The surface covered by this nanobody lay on the helices of ribosome modulation factor and a short adjoining loop, a patch that mixed aromatic, aliphatic, polar and charged side chains. Every structure and binding effect described here was computed, not measured.

Target sequence: MPRQNGLGWDLESLSRAYRQGYAAGYIGMARDRCPYRGDVVVSAWEAGWEDGAITLAEAHKVERVRIA

Starting nanobody: QVQLVESGGGLVQAGGSLRLSCAASGSDFSIIIAGWYRQAPGKERELVAAILRSGFTLYADSVKGRFTISRDNAKNTVYLQMNSLKPEDTAVYYCNFDFREDVGGGVIFAEYWGKGTPVTVSS

In silico complex, binder last:
Amino acid sequence: MPRQNGLGWDLESLSRAYRQGYAAGYIGMARDRCPYRGDVVVSAWEAGWEDGAITLAEAHKVERVRIA
Amino acid sequence: QVQLVESGGGLVQAGGSLRLSCAASGSDFSIIIAGWYRQAPGKERELVAAILRSGFTLYADSVKGRFTISRDNAKNTVYLQMNSLKPEDTAVYYCNFDFREDVGGGVIFAEYWGKGTPVTVSS
């Protein structure tokens, strides 16, 4: 596969990986389910996953308060 | 809504140092990826360095060991410390931020570019 810019990464690819990770973390997917290989892209996906997991945890706080 | 303000460019002698800053102003948001590009006259724009929200940093081979990217989350600011500058580093430097913003009913992702800051390295 060709590498972008000769650097082995580009920002568009990293942004896409972040957004996919965010969705995964938000739905409670395990962190080790990352579909990417390569240190750079995996780091972007995992950063997204962490942020999505935080969002899910905040949603659980609101849901806990509303339990009837 | 979000404005990126670059600073710290200018004229410097070869072997010198400059520190570029790129500050995001506006509403609260999360910077998820930030980077610096440069474009010299007659050349294609190239990515110089990037920093992820996790703190992971990336560098072009041409600047490794000389440039350091960092961020200050409290100020929504990203820095590029440029040491051991060479005439080949002469370019306009652009910062680029990818943001996450929480909105009613979800999140949005947006990309912003600075206007550019010229750097000239004389021999």

Residues are numbered sequentially along each chain, not by an antibody scheme. The starting design, which had no reliably predicted position on the target, served as the first running best.

Trial 1 swapped S to R at position 54 and Y to S at position 59, both in CDR2. Against the running best, predicted binding was a tie. The added positive charge and lost ring left the pose uncertain.

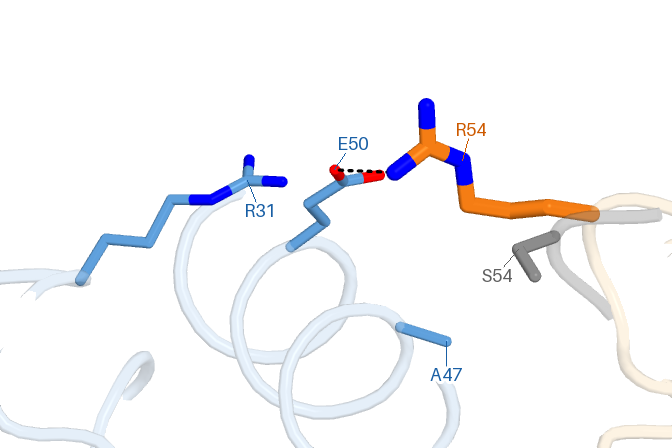
S to R at position 54 near target R31, A47 and E50, with the old side chain gray, the new one orange and target residues blue. These views use one predicted model apiece and draw its polar contacts as dashes; the text counts only contacts that most of the models share.

With trial 2's swaps in place, L to F at position 52, L to Y at position 58 and F to H at position 109, modelled binding was about the same as for the running best. New rings in CDR2 and CDR3 did not settle the pose.

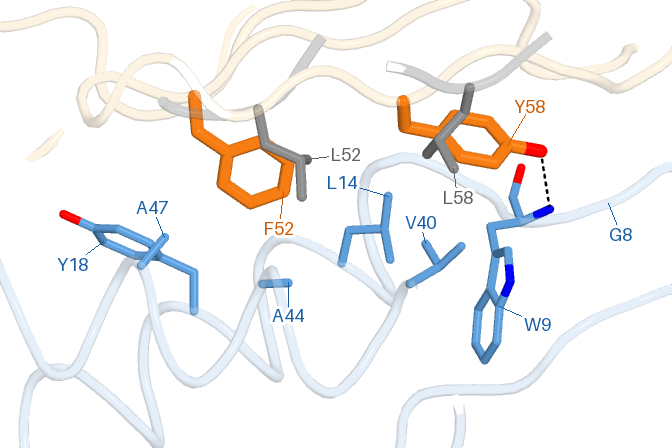
L to F at position 52 and L to Y at position 58, with target W9, L14, Y18 and V40.

Trial 3's variant, carrying A to M at position 50, N to V at position 96 and F to V at position 109, was predicted to bind about as well as the running best. These aliphatic replacements in CDR2 and CDR3 yielded no dependable interface.

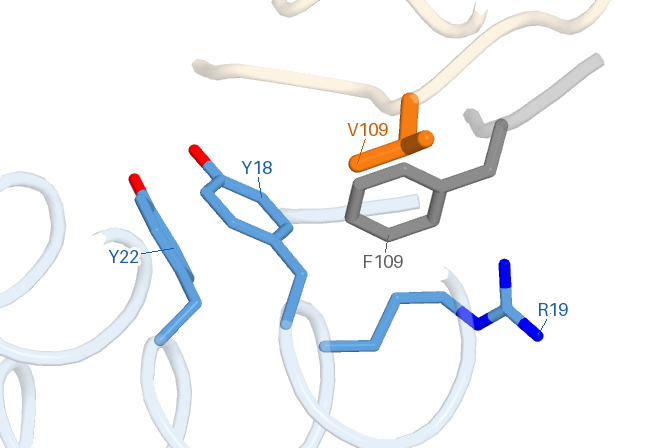
F to V at position 109, with target Y18, R19 and Y22.

With I to R at position 32 (CDR1) and L to I at position 58 (CDR2) applied in trial 4, predicted binding was reduced. Neither design docked reliably, so contacts offered no explanation.

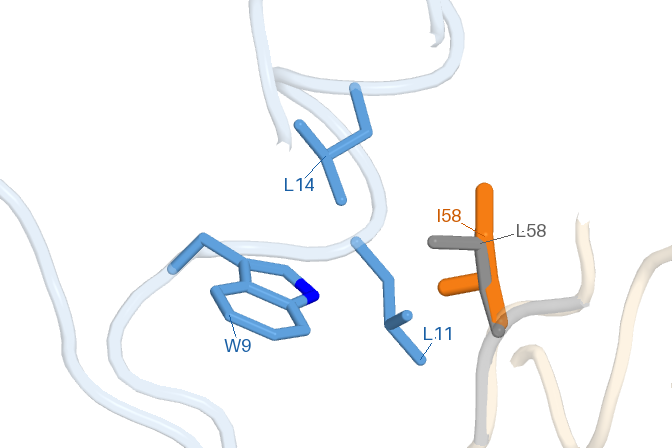
L to I at position 58 near target W9, L11 and L14, with the old binder overlaid on the new pose.

Trial 5 changed CDR3: D to S at position 98, V to E at position 107 and F to A at position 109. The computed verdict was reduced binding. The loop lost a ring and had a negative charge relocated, and the pose stayed unresolved.

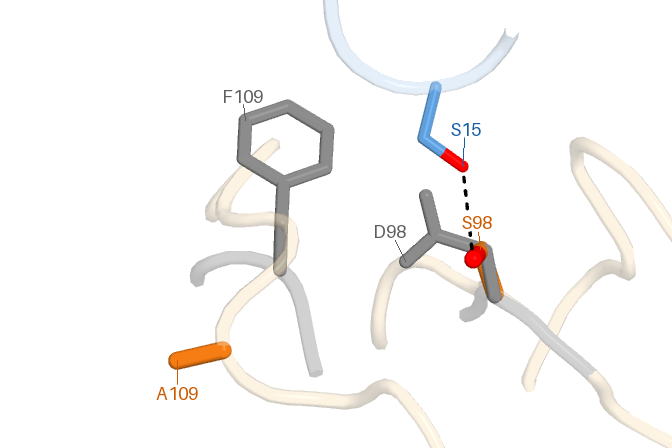
F to A at position 109 and D to S at position 98 near target S15, with the old binder overlaid on the new pose.

In trial 6, I to L at position 32, R to Y at position 100 and F to W at position 109 were together predicted to impair binding. CDR3 gained aromatic bulk and lost a positive charge, with no trustworthy contacts to interpret.

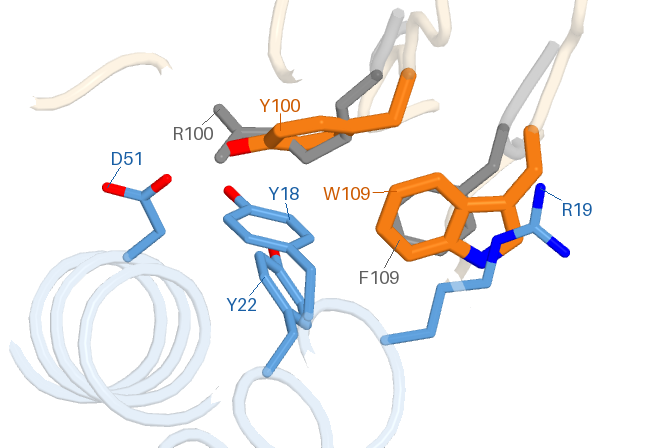
R to Y at position 100 and F to W at position 109, with target Y18, R19, Y22 and D51.

Trial 7 set I to L at position 32 alone against the running best, and the predicted advantage went to the running best. The residues are isomers, so shape may have mattered here, though no firm pose showed how.

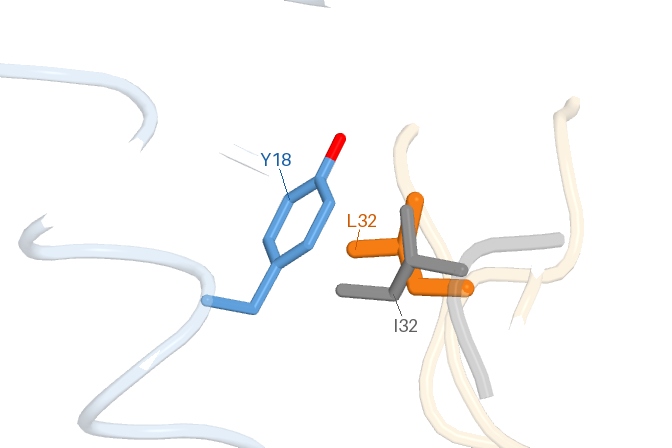
I to L at position 32, with target Y18.

With R to D at position 53 and F to D at position 109 in trial 8, modelled binding was weaker than for the running best. CDR2 and CDR3 both became more acidic, and the binder's placement remained unclear.

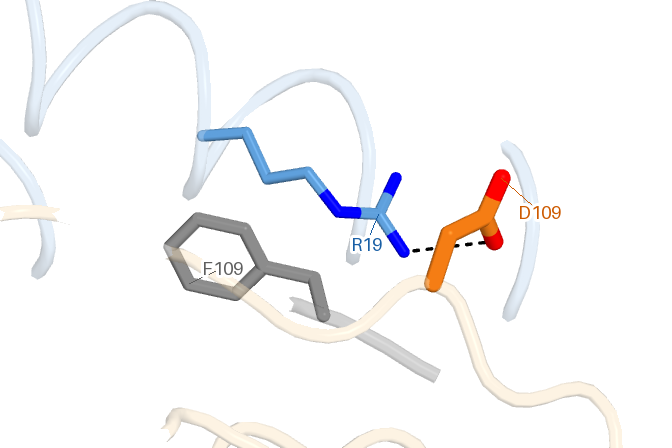
F to D at position 109 near target R19, with the old binder overlaid on the new pose.

Trial 9's variant, L to D at position 58, was expected to bind about as well as the running best, still the starting design. Trading a hydrophobic CDR2 side chain for an acid left the pose undefined.

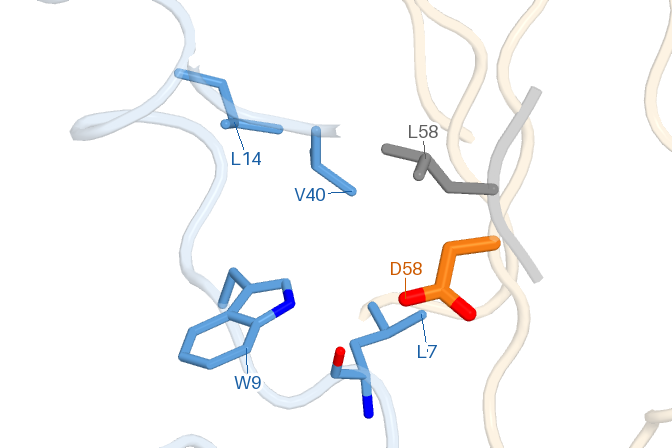
L to D at position 58, with target L7, W9, L14 and V40.

With F to Y at position 109 applied in trial 10, predicted binding was greatly enhanced. A well-defined pose appeared, with Y109 of CDR3 resting against target Y18 and R19. Tyrosine keeps a flat ring suited to aromatic and arginine neighbors while adding a polar tip. That combination may have fitted this spot, although no hydrogen bond from the hydroxyl was identified. This variant became the running best.

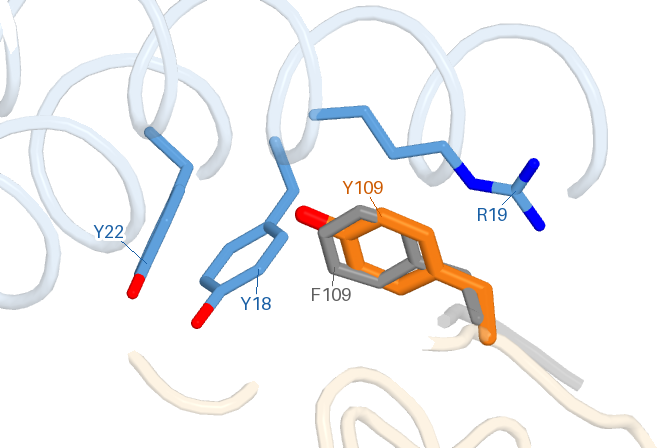
F to Y at position 109, with target Y18, R19 and Y22.

Trial 11 combined L to D at position 58, D to Q at position 98 and V to P at position 107, and the computed verdict was improved binding. Binder L58 had touched target L7 and V40, whereas D58 touched W9 and V40. Binder Q98, longer and uncharged, kept the hydrogen bond to target S15 and added packing against L11 and S15. Binder P107 lay against target Y22 as valine had, perhaps stiffening CDR3.

The pose also shifted. In the binder's framework, Y37 gained a hydrogen bond to the target's L11 backbone, and L47 left target L7 for W9, adding a hydrogen bond through its own backbone. Binder A50 and L52 lost contact with target L11 and L14, respectively. No single swap could be credited, and all three were carried forward.

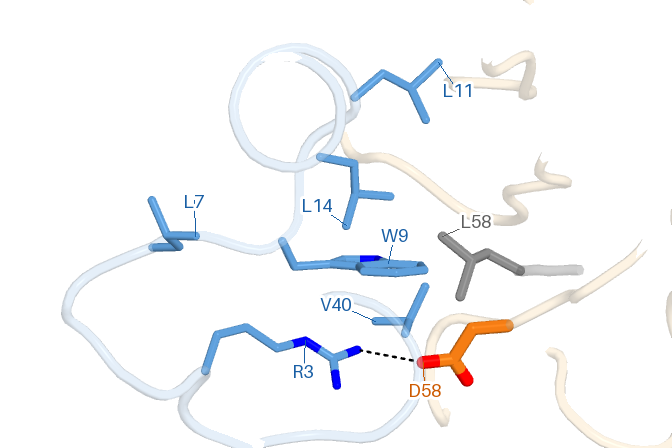
L to D at position 58, with target L7, W9, L11 and V40.

In trial 12, R to K at position 53 was predicted to make no real difference to binding. Either positive side chain formed a salt bridge from CDR2 to target D51, which probably explained the tie. The running best stayed unchanged.

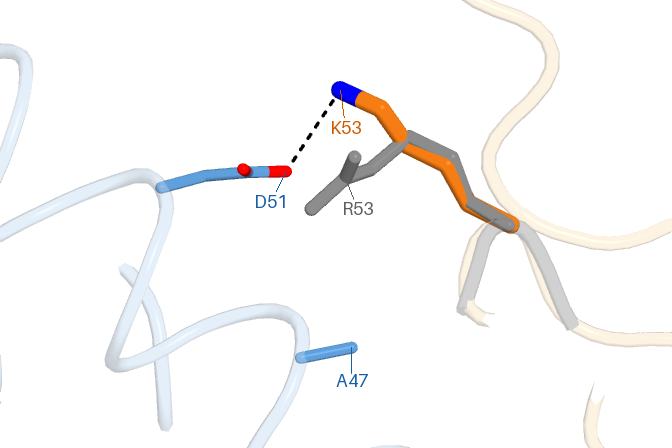
R to K at position 53, with target A47 and D51.

Trial 13 compared L to S at position 52 with the running best, which held a large predicted advantage. Binder L52 had nestled against target S43 and A44, and with serine the pose became unreliable. A small polar residue presumably could not replace that hydrophobic cover.

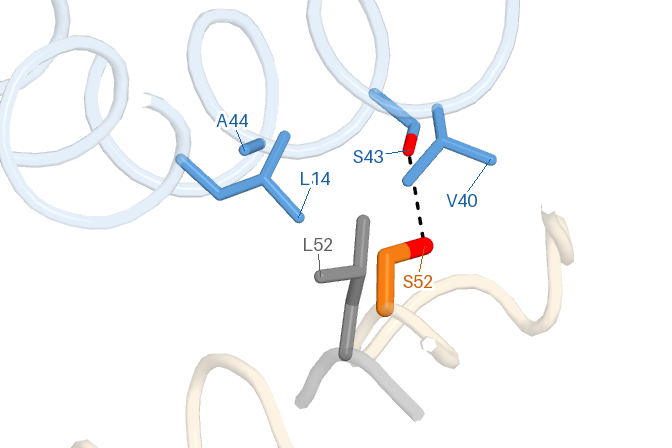
L to S at position 52, with target L14, V40, S43 and A44.

With trial 14's F to Y at position 56, P to D at position 107 and E to K at position 111, modelled binding was far weaker than for the running best. Binder Y56 kept its contacts with target D39, V40 and S43, and binder D107 traded packing for a hydrogen bond to target Y22. Binder K111 turned a like-charge pairing with target E12 into a salt bridge. These mostly favorable-looking contacts did not explain the drop. Losing the proline, or the backbone hydrogen bond from binder L47 to target W9, may have outweighed them.

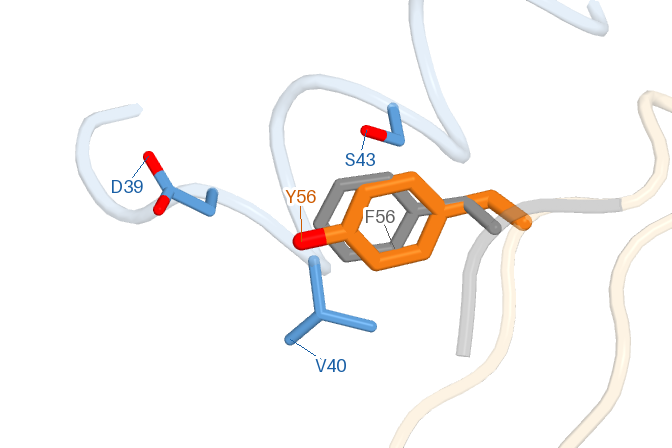
F to Y at position 56, with target D39, V40 and S43.

Trial 15's variant, R to K at position 53 with S to T at position 54, was predicted to bind better. Binder K53 kept the salt bridge to target D51 and also packed against it. Binder S54 had made no steady contact, while T54 reached target A47. Since lysine alone had tied, threonine's extra methyl group probably made the difference, at least alongside K53. Both swaps joined the running best.

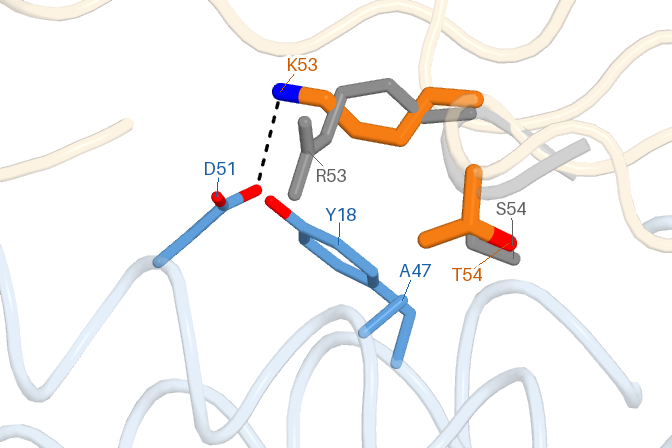
R to K at position 53 and S to T at position 54, with target Y18, A47 and D51.

With G to M at position 35 and R to H at position 100 applied in trial 16, predicted binding was sharply reduced, and no dependable pose remained. Binder R100 had lain against target Y18 and Y22, hydrogen-bonded to Y18 and formed a salt bridge with D51. The shorter, mostly neutral histidine was unlikely to do all that. Binder G35 in CDR1 had only grazed target L11, but methionine may have lacked room there.

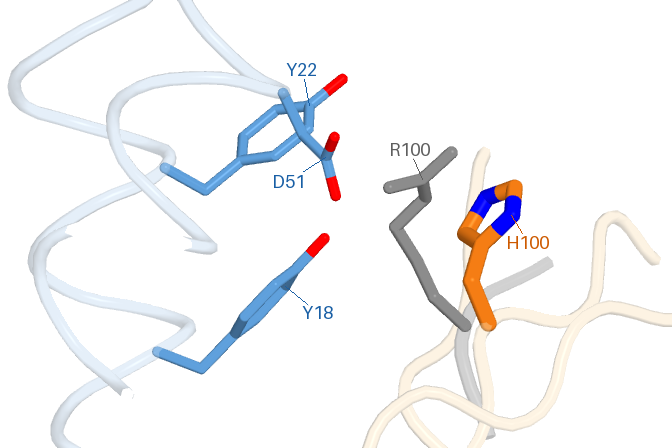
R to H at position 100 near target Y18, Y22 and D51, with the variant overlaid on the earlier pose.

In trial 17, the computed verdict on I to V at position 32, A to D at position 34 and L to M at position 52 was much reduced binding. Binder V32 still met target Y18, and binder M52 added target L14 and V40 to the S43 and A44 contacts, but binder I33 lost target S15. Binder D34, like alanine, only brushed target L11. A charge beside that hydrophobic residue may have been costly, though the swaps were not separated.

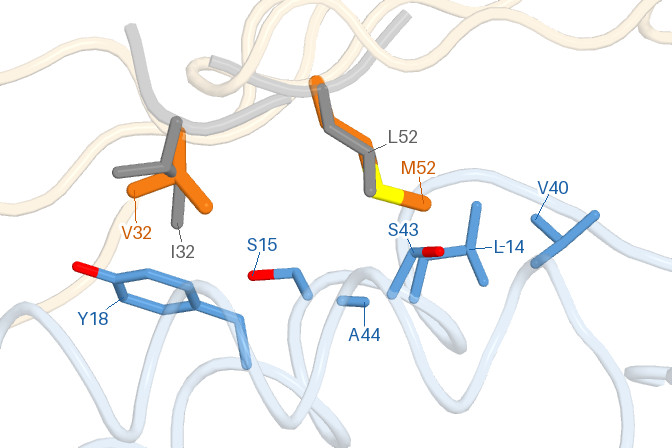
L to M at position 52 and I to V at position 32, with target L14, Y18, V40, S43 and A44.

Trial 18's D to F at position 58 and Y to L at position 109 were predicted to impair binding severely. Binder D58 had met target W9 and V40, and binder Y109 target Y18 and R19, but the variant could not be placed reliably. Losing the tyrosine was a plausible cause given trial 10, though added bulk at position 58 may have contributed.

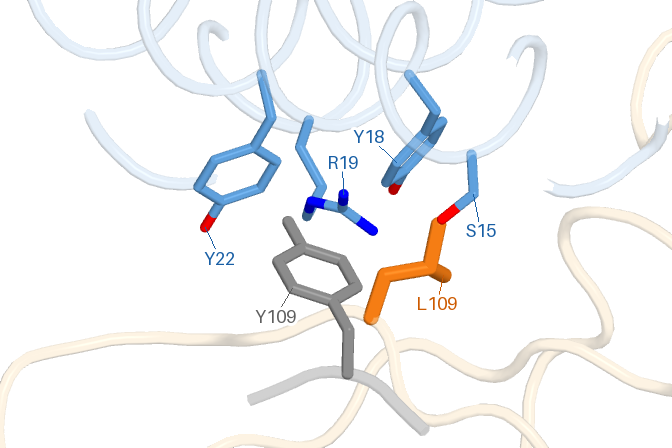
Y to L at position 109, with target S15, Y18, R19 and Y22.

Trial 19 set G to R at position 35 and Y to Q at position 109 against the running best, and the predicted advantage went heavily to the running best. The pose again became uncertain. Arginine may have crowded target L11, while glutamine offered no ring to target Y18 and R19. Either could have been responsible.

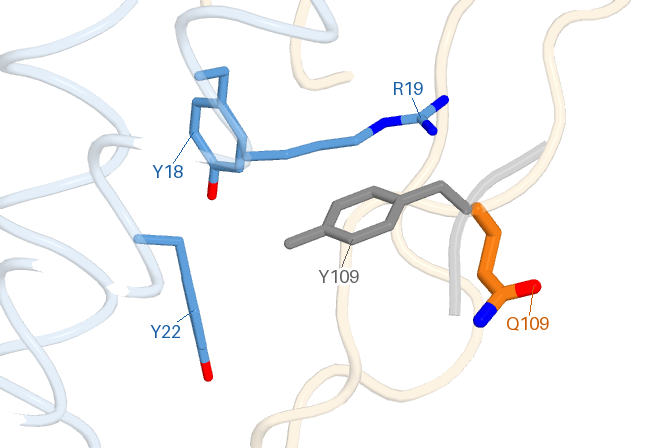
Y to Q at position 109 near target Y18, R19 and Y22, with the variant overlaid on the earlier pose.

The best design overall came from trial 15. It differed from the start by K53, T54, D58, Q98, P107 and Y109, and was predicted to bind far better, with a confidently modelled interface.

Final nanobody: QVQLVESGGGLVQAGGSLRLSCAASGSDFSIIIAGWYRQAPGKERELVAAILKTGFTDYADSVKGRFTISRDNAKNTVYLQMNSLKPEDTAVYYCNFQFREDVGGGPIYAEYWGKGTPVTVSS

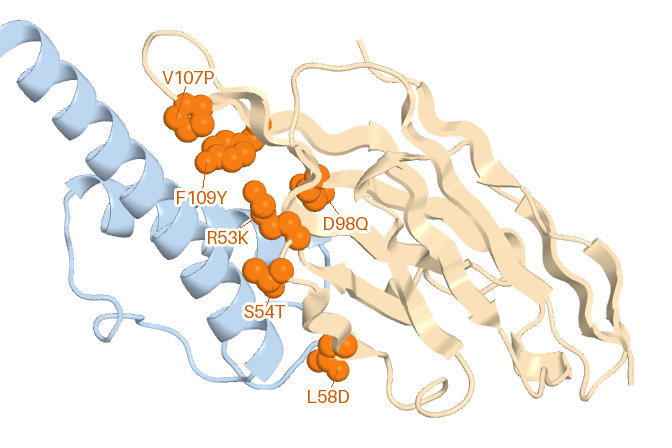
The whole final complex, with the target pale blue, the binder pale orange and side chains that differ from the start as orange spheres.

Around target Y18, R19 and Y22, the predictions favored a binder with tyrosine at position 109, supported by I32, R100 and P107. Target D51 paired with positive side chains, binder R100 and either K or R at position 53. The target stretch from D39 to A47 was best covered by hydrophobic binder L52 and F56, with threonine at position 54. Target W9 to S15 was held by binder I33, Y37, L47, D58, N96 and Q98, through packing and hydrogen bonds.

The predictions argued most directly against serine at binder position 52, phenylalanine at 109 and, in the starting design, leucine at 32. Combined swaps also cast doubt on bulk at position 35, an acid at 34, and replacing R100 or Y109. They favored preserving the existing packing and framework hydrogen bonds over adding charge pairs at their expense.